# Reshaping a minibinder for a Sulfobacillus phage portal protein

The target is a phage portal protein from Sulfobacillus, or possibly one domain of it.

Target sequence: MEFKDHGLALRPVRIDDGSILYKILAYAHEVYRRCMRGELSYARKMIIGLAEYAVEGWHMEAGRLPEGSKAEGGRTVLDPWQLNMLDAWNPCGDAKAVLGTMTGMVPELSRLNIELSKITGCDPKTETWQRAWELVI

Starting sequence of the 65-residue minibinder: MTKEEKDELQRKLFDKQDKIEAEFDEDDDGGGDDDEKFDEFFEPIFKIIFKVILKLEEEKEEEKQ

The site is mostly helical. One stretch of the target, Leu21 to Arg37, runs from hydrophobic and aromatic side chains into the charged Glu30, Arg33, Arg34 and Arg37. Another, Glu127 to Leu135, mixes charges with nonpolar surface. All structures and binding outcomes here are computer predictions, not measurements.

Each design modifies the parent sequence, meaning the best one so far.

## F41K

F41K, in the binder's second helix, is predicted to impair binding. Neither this design nor the starting one can be placed reliably on the target, so contacts offer no explanation. Phe41 stays.

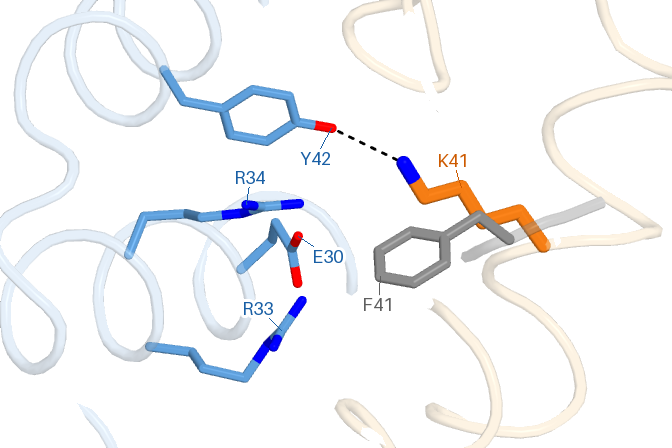
F41K, with the old side chain gray, the new one orange, and target Glu30, Arg33, Arg34 and Tyr42 blue. Throughout, dashed lines are the polar contacts of just the one model drawn; the text goes by what most predictions agree on, which may be fewer bonds.

## F41Y and E43D

F41Y with E43D is predicted to boost binding, and both enter the parent sequence. The binder now adopts a defined position. Tyr41 lies against target Glu30 and hydrogen-bonds to it and Arg34, while Asp43 only grazes target Val13 and Lys23. The added hydroxyl plausibly suits this charged patch, though the two replacements are not separated.

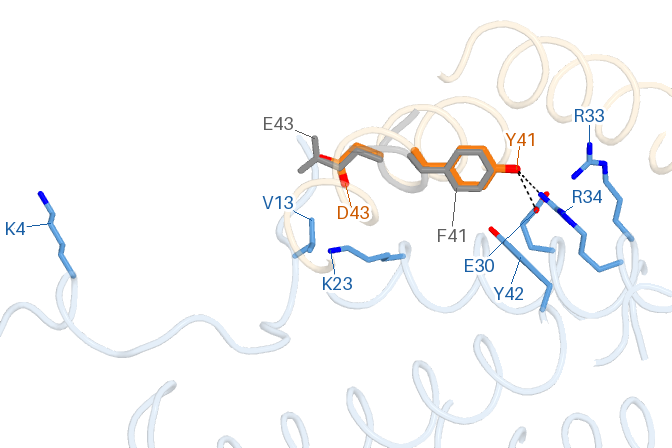
F41Y and E43D with target Val13, Lys23, Glu30, Arg33 and Arg34.

## I53V

I53V leaves predicted binding about the same and is not kept. In the second helix, valine meets target Thr128, Arg131 and Ala132 just as isoleucine does, so the extra carbon seems dispensable.

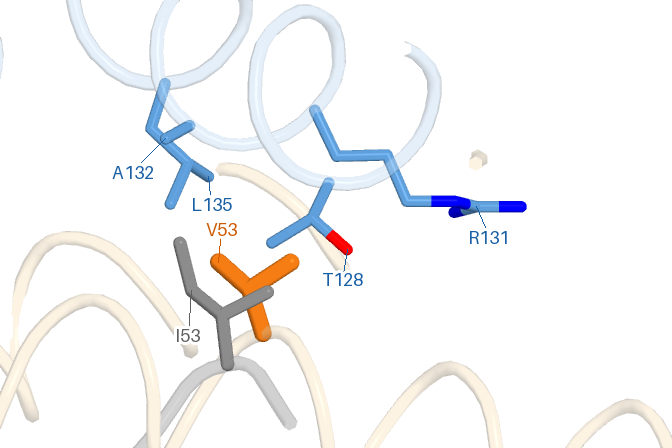
I53V with target Thr128, Arg131, Ala132 and Leu135.

## Y41H

Y41H brings a large predicted loss. The well-defined complex, with its hydrogen bonds to target Glu30 and Arg34, gives way to an uncertain one. Tyrosine stays, and may succeed by combining a ring with a far-reaching polar tip, which histidine, phenylalanine and lysine do not.

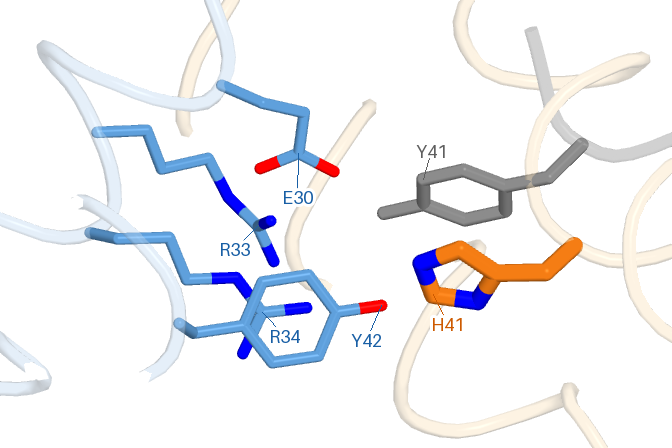
Y41H with target Glu30, Arg33, Arg34 and Tyr42.

## P44E and E59K

The design with P44E and E59K ranks better and becomes the parent sequence. Neither position holds a lasting target contact, before or after. Nearby, binder Phe46 trades target Ile15 for Leu25, and binder Ile45 leaves target Glu30. Removing a proline may regularize the second helix, but that is an inference.

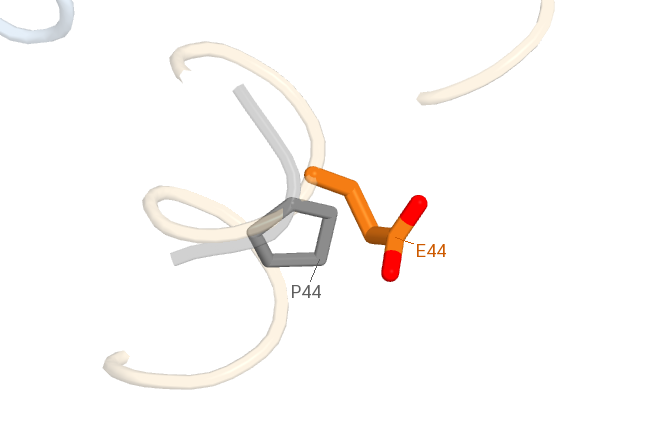
P44E, with no target residue near enough to draw.

## E21Q and E57I

E21Q and E57I together give a predicted gain and are carried forward. In the first helix, Glu21 forms salt bridges with target Arg33, Arg34 and Arg37 but sits near target Glu39. Gln21 avoids that repulsion and hydrogen-bonds to Arg33. In the second helix, Ile57 rests on target Glu127 and Thr128, whereas glutamate leans on Arg131.

Binder Gln17 also gains hydrogen bonds to target Glu30 and the His29 backbone, and binder Ile45 returns to Glu30. Either replacement could be responsible.

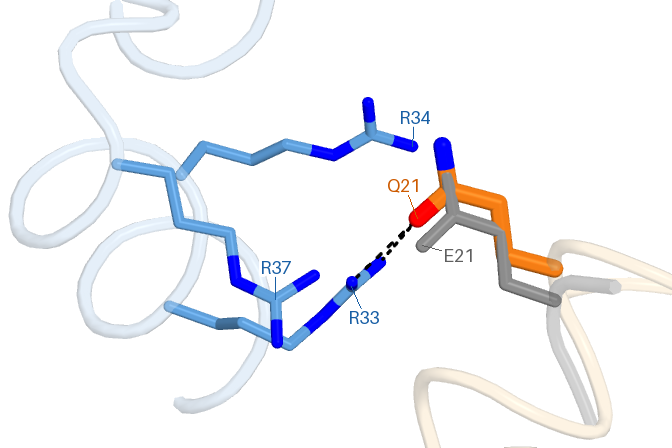
E21Q with target Arg33, Arg34 and Arg37.

## L56Y

L56Y is predicted to improve binding and is kept. Late in the second helix, leucine scarcely reaches target Arg131, while tyrosine lies against it, probably because a broad ring suits arginine's flat end. Binder Met1 and Gln10 also gain packing against target Arg131 and Leu135, respectively.

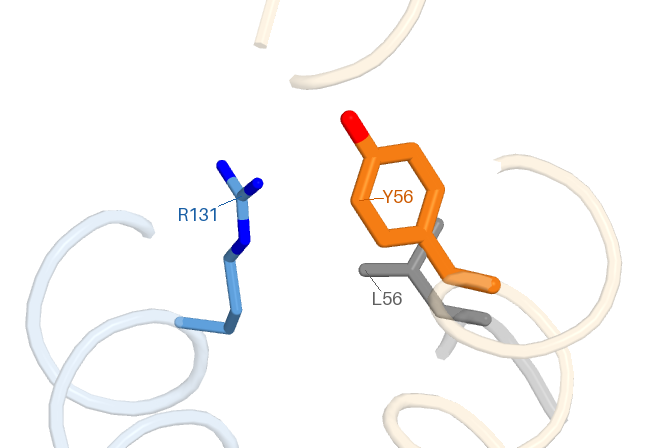
L56Y with target Arg131.

## K12L, F14L and F42I

Combining K12L, F14L and F42I is predicted to boost binding, giving a new parent sequence. In the first helix, position 12 stays out of contact, and Leu14 retains target Tyr32 and Arg33 but releases Met36. In the second, Ile42 keeps target Tyr27, adds Lys23 and gives up Ala26, Glu30 and Met46, while binder Phe38 gains Tyr27. Smaller side chains may let the helices settle better, but no single replacement can be credited.

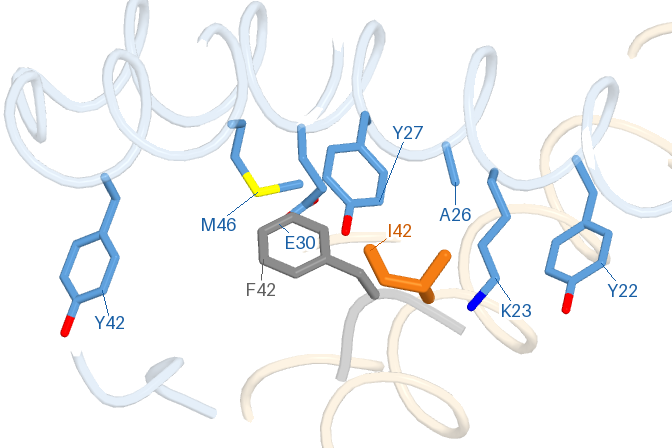
F42I with target Lys23, Ala26, Tyr27, Glu30 and Met46.

## F38Y and I49A

With F38Y and I49A, both in the second helix, the design ranks far worse and is dropped. Position 38 moves from target Tyr27 and Met46 to Tyr42, and Ala49 loses isoleucine's contact with target His29. The binder shifts, its Ile45 leaving target Glu30 and its Phe50 leaving target Lys125. Lost nonpolar packing at either replaced position could be the cause.

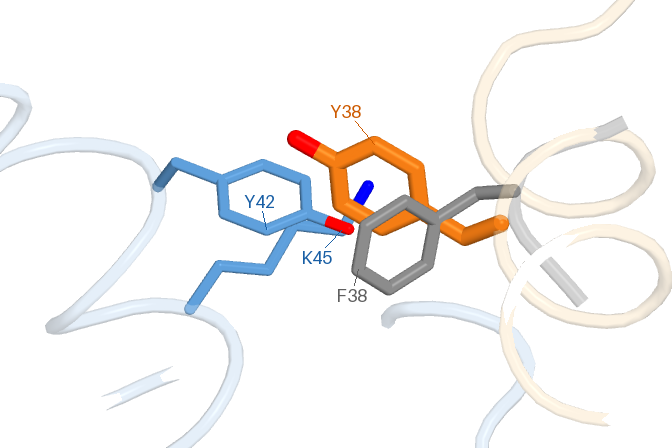
F38Y with target Tyr42 and Lys45, the old binder overlaid on the new pose.

## K51N and E61R

K51N with E61R makes no appreciable difference to predicted binding, so the parent sequence stands. Position 51 stays clear of the target. Arg61 turns a repulsion from target Glu127 into a salt bridge, but near the end of the second helix, water may screen that pairing.

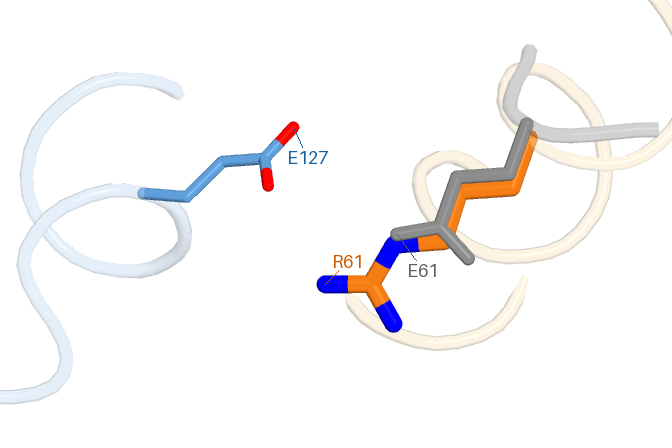
E61R with target Glu127.

## G32E, K51N and E61R

G32E, K51N and E61R together rank about level with the parent sequence and are not adopted. Neither loop position 32 nor position 51 engages the target, and Arg61 again pairs with target Glu127. Binder Ile49 gains target Ala26, while binder Phe50 loses target Lys125.

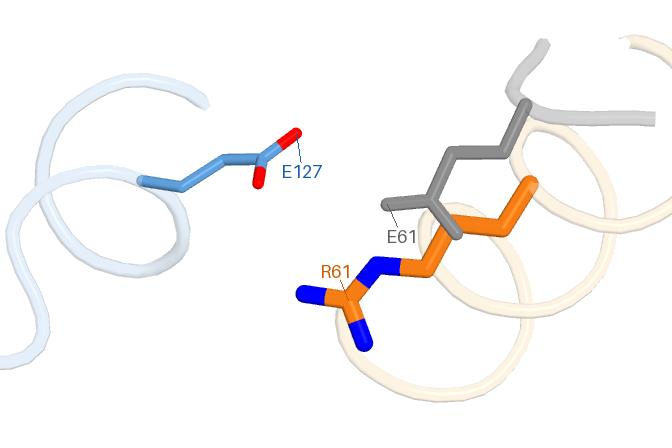
E61R beside target Glu127.

## G32E and F38H

Pairing G32E with F38H leaves predicted binding essentially unchanged, and neither is kept. Position 32 remains out of contact. His38 loses target Tyr27 but holds Met46, adds Leu8 and hydrogen-bonds to Tyr42, apparently an even trade.

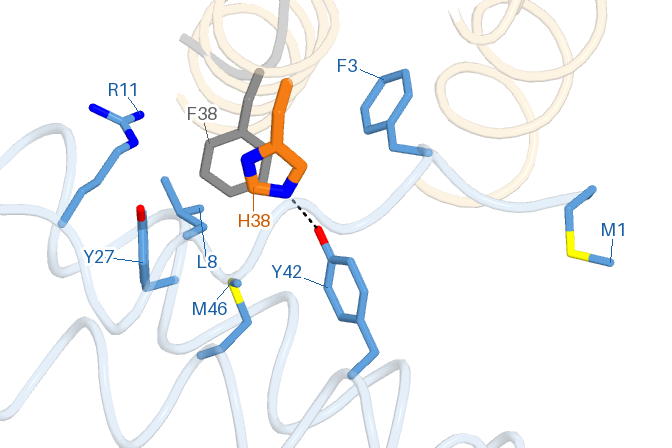
F38H with target Leu8, Tyr27, Tyr42 and Met46.

## L9A

L9A, in the first helix, is predicted to diminish binding sharply, so Leu9 stays. Alanine still touches target Leu135, but binder Ile57 loses target Thr128 and Arg131. Leucine's bulk may both cover Leu135 and brace the second helix against the target.

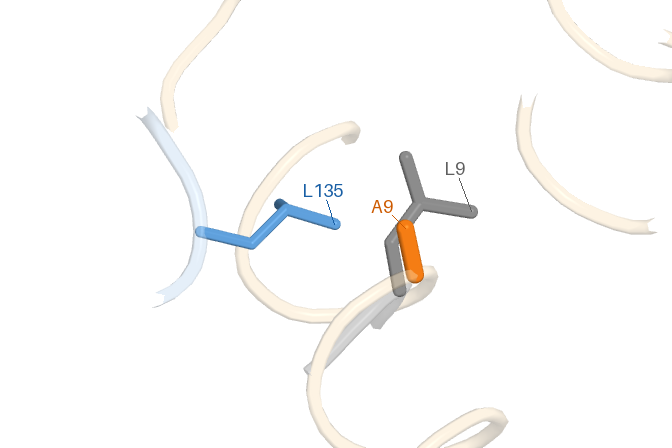
L9A with target Leu135.

## K16E and K51N

K16E with K51N yields neither a predicted gain nor a loss, and the parent sequence is unchanged. These positions, one on each helix, lack persistent target contacts in either form. Binder Ile57 slips off target Thr128 without evident cost.

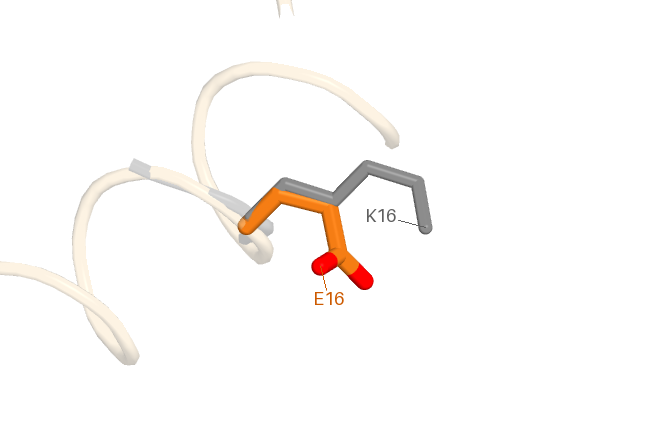
K16E, with no target residue within drawing range.

## M1L and D18G

M1L and D18G produce a large predicted loss and are discarded. At the binder's N terminus, Leu1 keeps target Glu134 and Leu135 but loses Arg131, as does binder Tyr56. Gly18 merely brushes target Arg33, where aspartate forms salt bridges to Arg33 and Arg37. Glycine may also loosen the first helix, but the two replacements' effects cannot be disentangled.

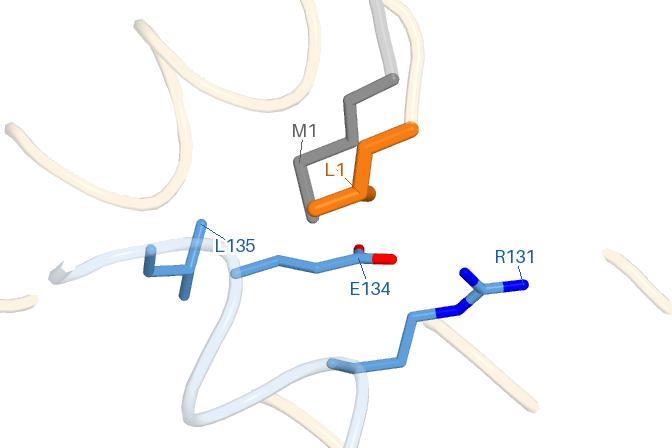
M1L with target Arg131, Glu134 and Leu135.

## I49M and F50Y

I49M with F50Y ranks about the same as the parent sequence and is not retained. Met49 adds target Leu25 and Ala132 to the His29 contact. Tyr50 keeps target Thr128, loses Lys125 and hydrogen-bonds to Asp17. Losses elsewhere may offset the additions: binder Gln17 releases target Glu30, and binder Ile57 leaves target Thr128.

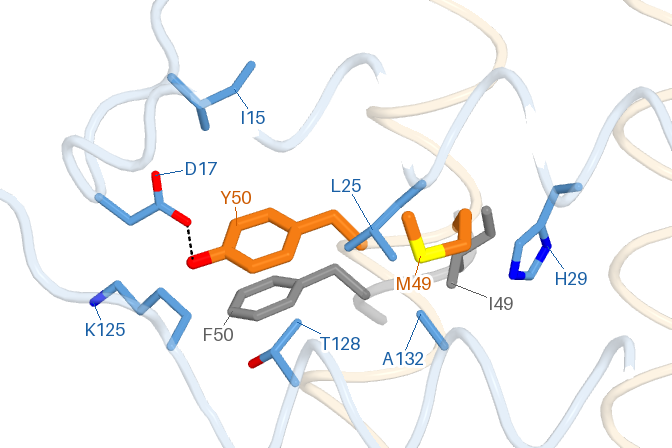
I49M and F50Y with target Asp17, Leu25, His29, Lys125, Thr128 and Ala132.

## What this target wants

The best design is the one formed when K12L, F14L and F42I join F41Y, E43D, P44E, E59K, E21Q, E57I and L56Y. It ranks far better than the start, and its interface is confidently predicted.

Final sequence: MTKEEKDELQRLLLDKQDKIQAEFDEDDDGGGDDDEKFDEYIDEIFKIIFKVILKYIEKKEEEKQ

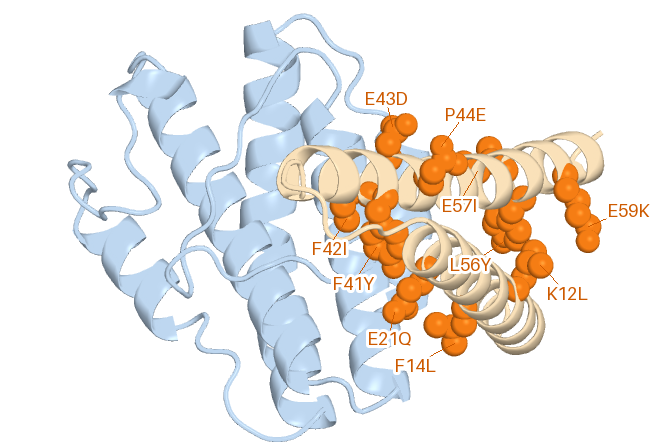
The final complex, with the target pale blue, the binder pale orange and side chains that differ from the start as orange spheres.

On the binder's first helix, the predictions favor a bulky Leu9 against target Leu135. The best design follows it with Leu14 against target Tyr32, then polar Gln17, acidic Asp18 and neutral Gln21 around target Arg33, although these are not tested singly.

On the second helix, the clearest preferences are tyrosines: Tyr41 hydrogen-bonding to target Glu30 and a neighboring arginine, and Tyr56 against target Arg131. Nonpolar residues supply most of the rest. Binder Phe38, Ile42, Ile45, Phe46 and Ile49 line the target's Leu21 to Glu30 stretch, while binder Phe50, Ile53 and Ile57 surround target Thr128. Valine at 53 and histidine at 38 appear tolerated.

The predictions argue against lysine or histidine at binder position 41, alanine at 9, and the pairs F38Y with I49A and M1L with D18G. They show no benefit from an added salt bridge to target Glu127, so an attractive new contact does not by itself make a better design.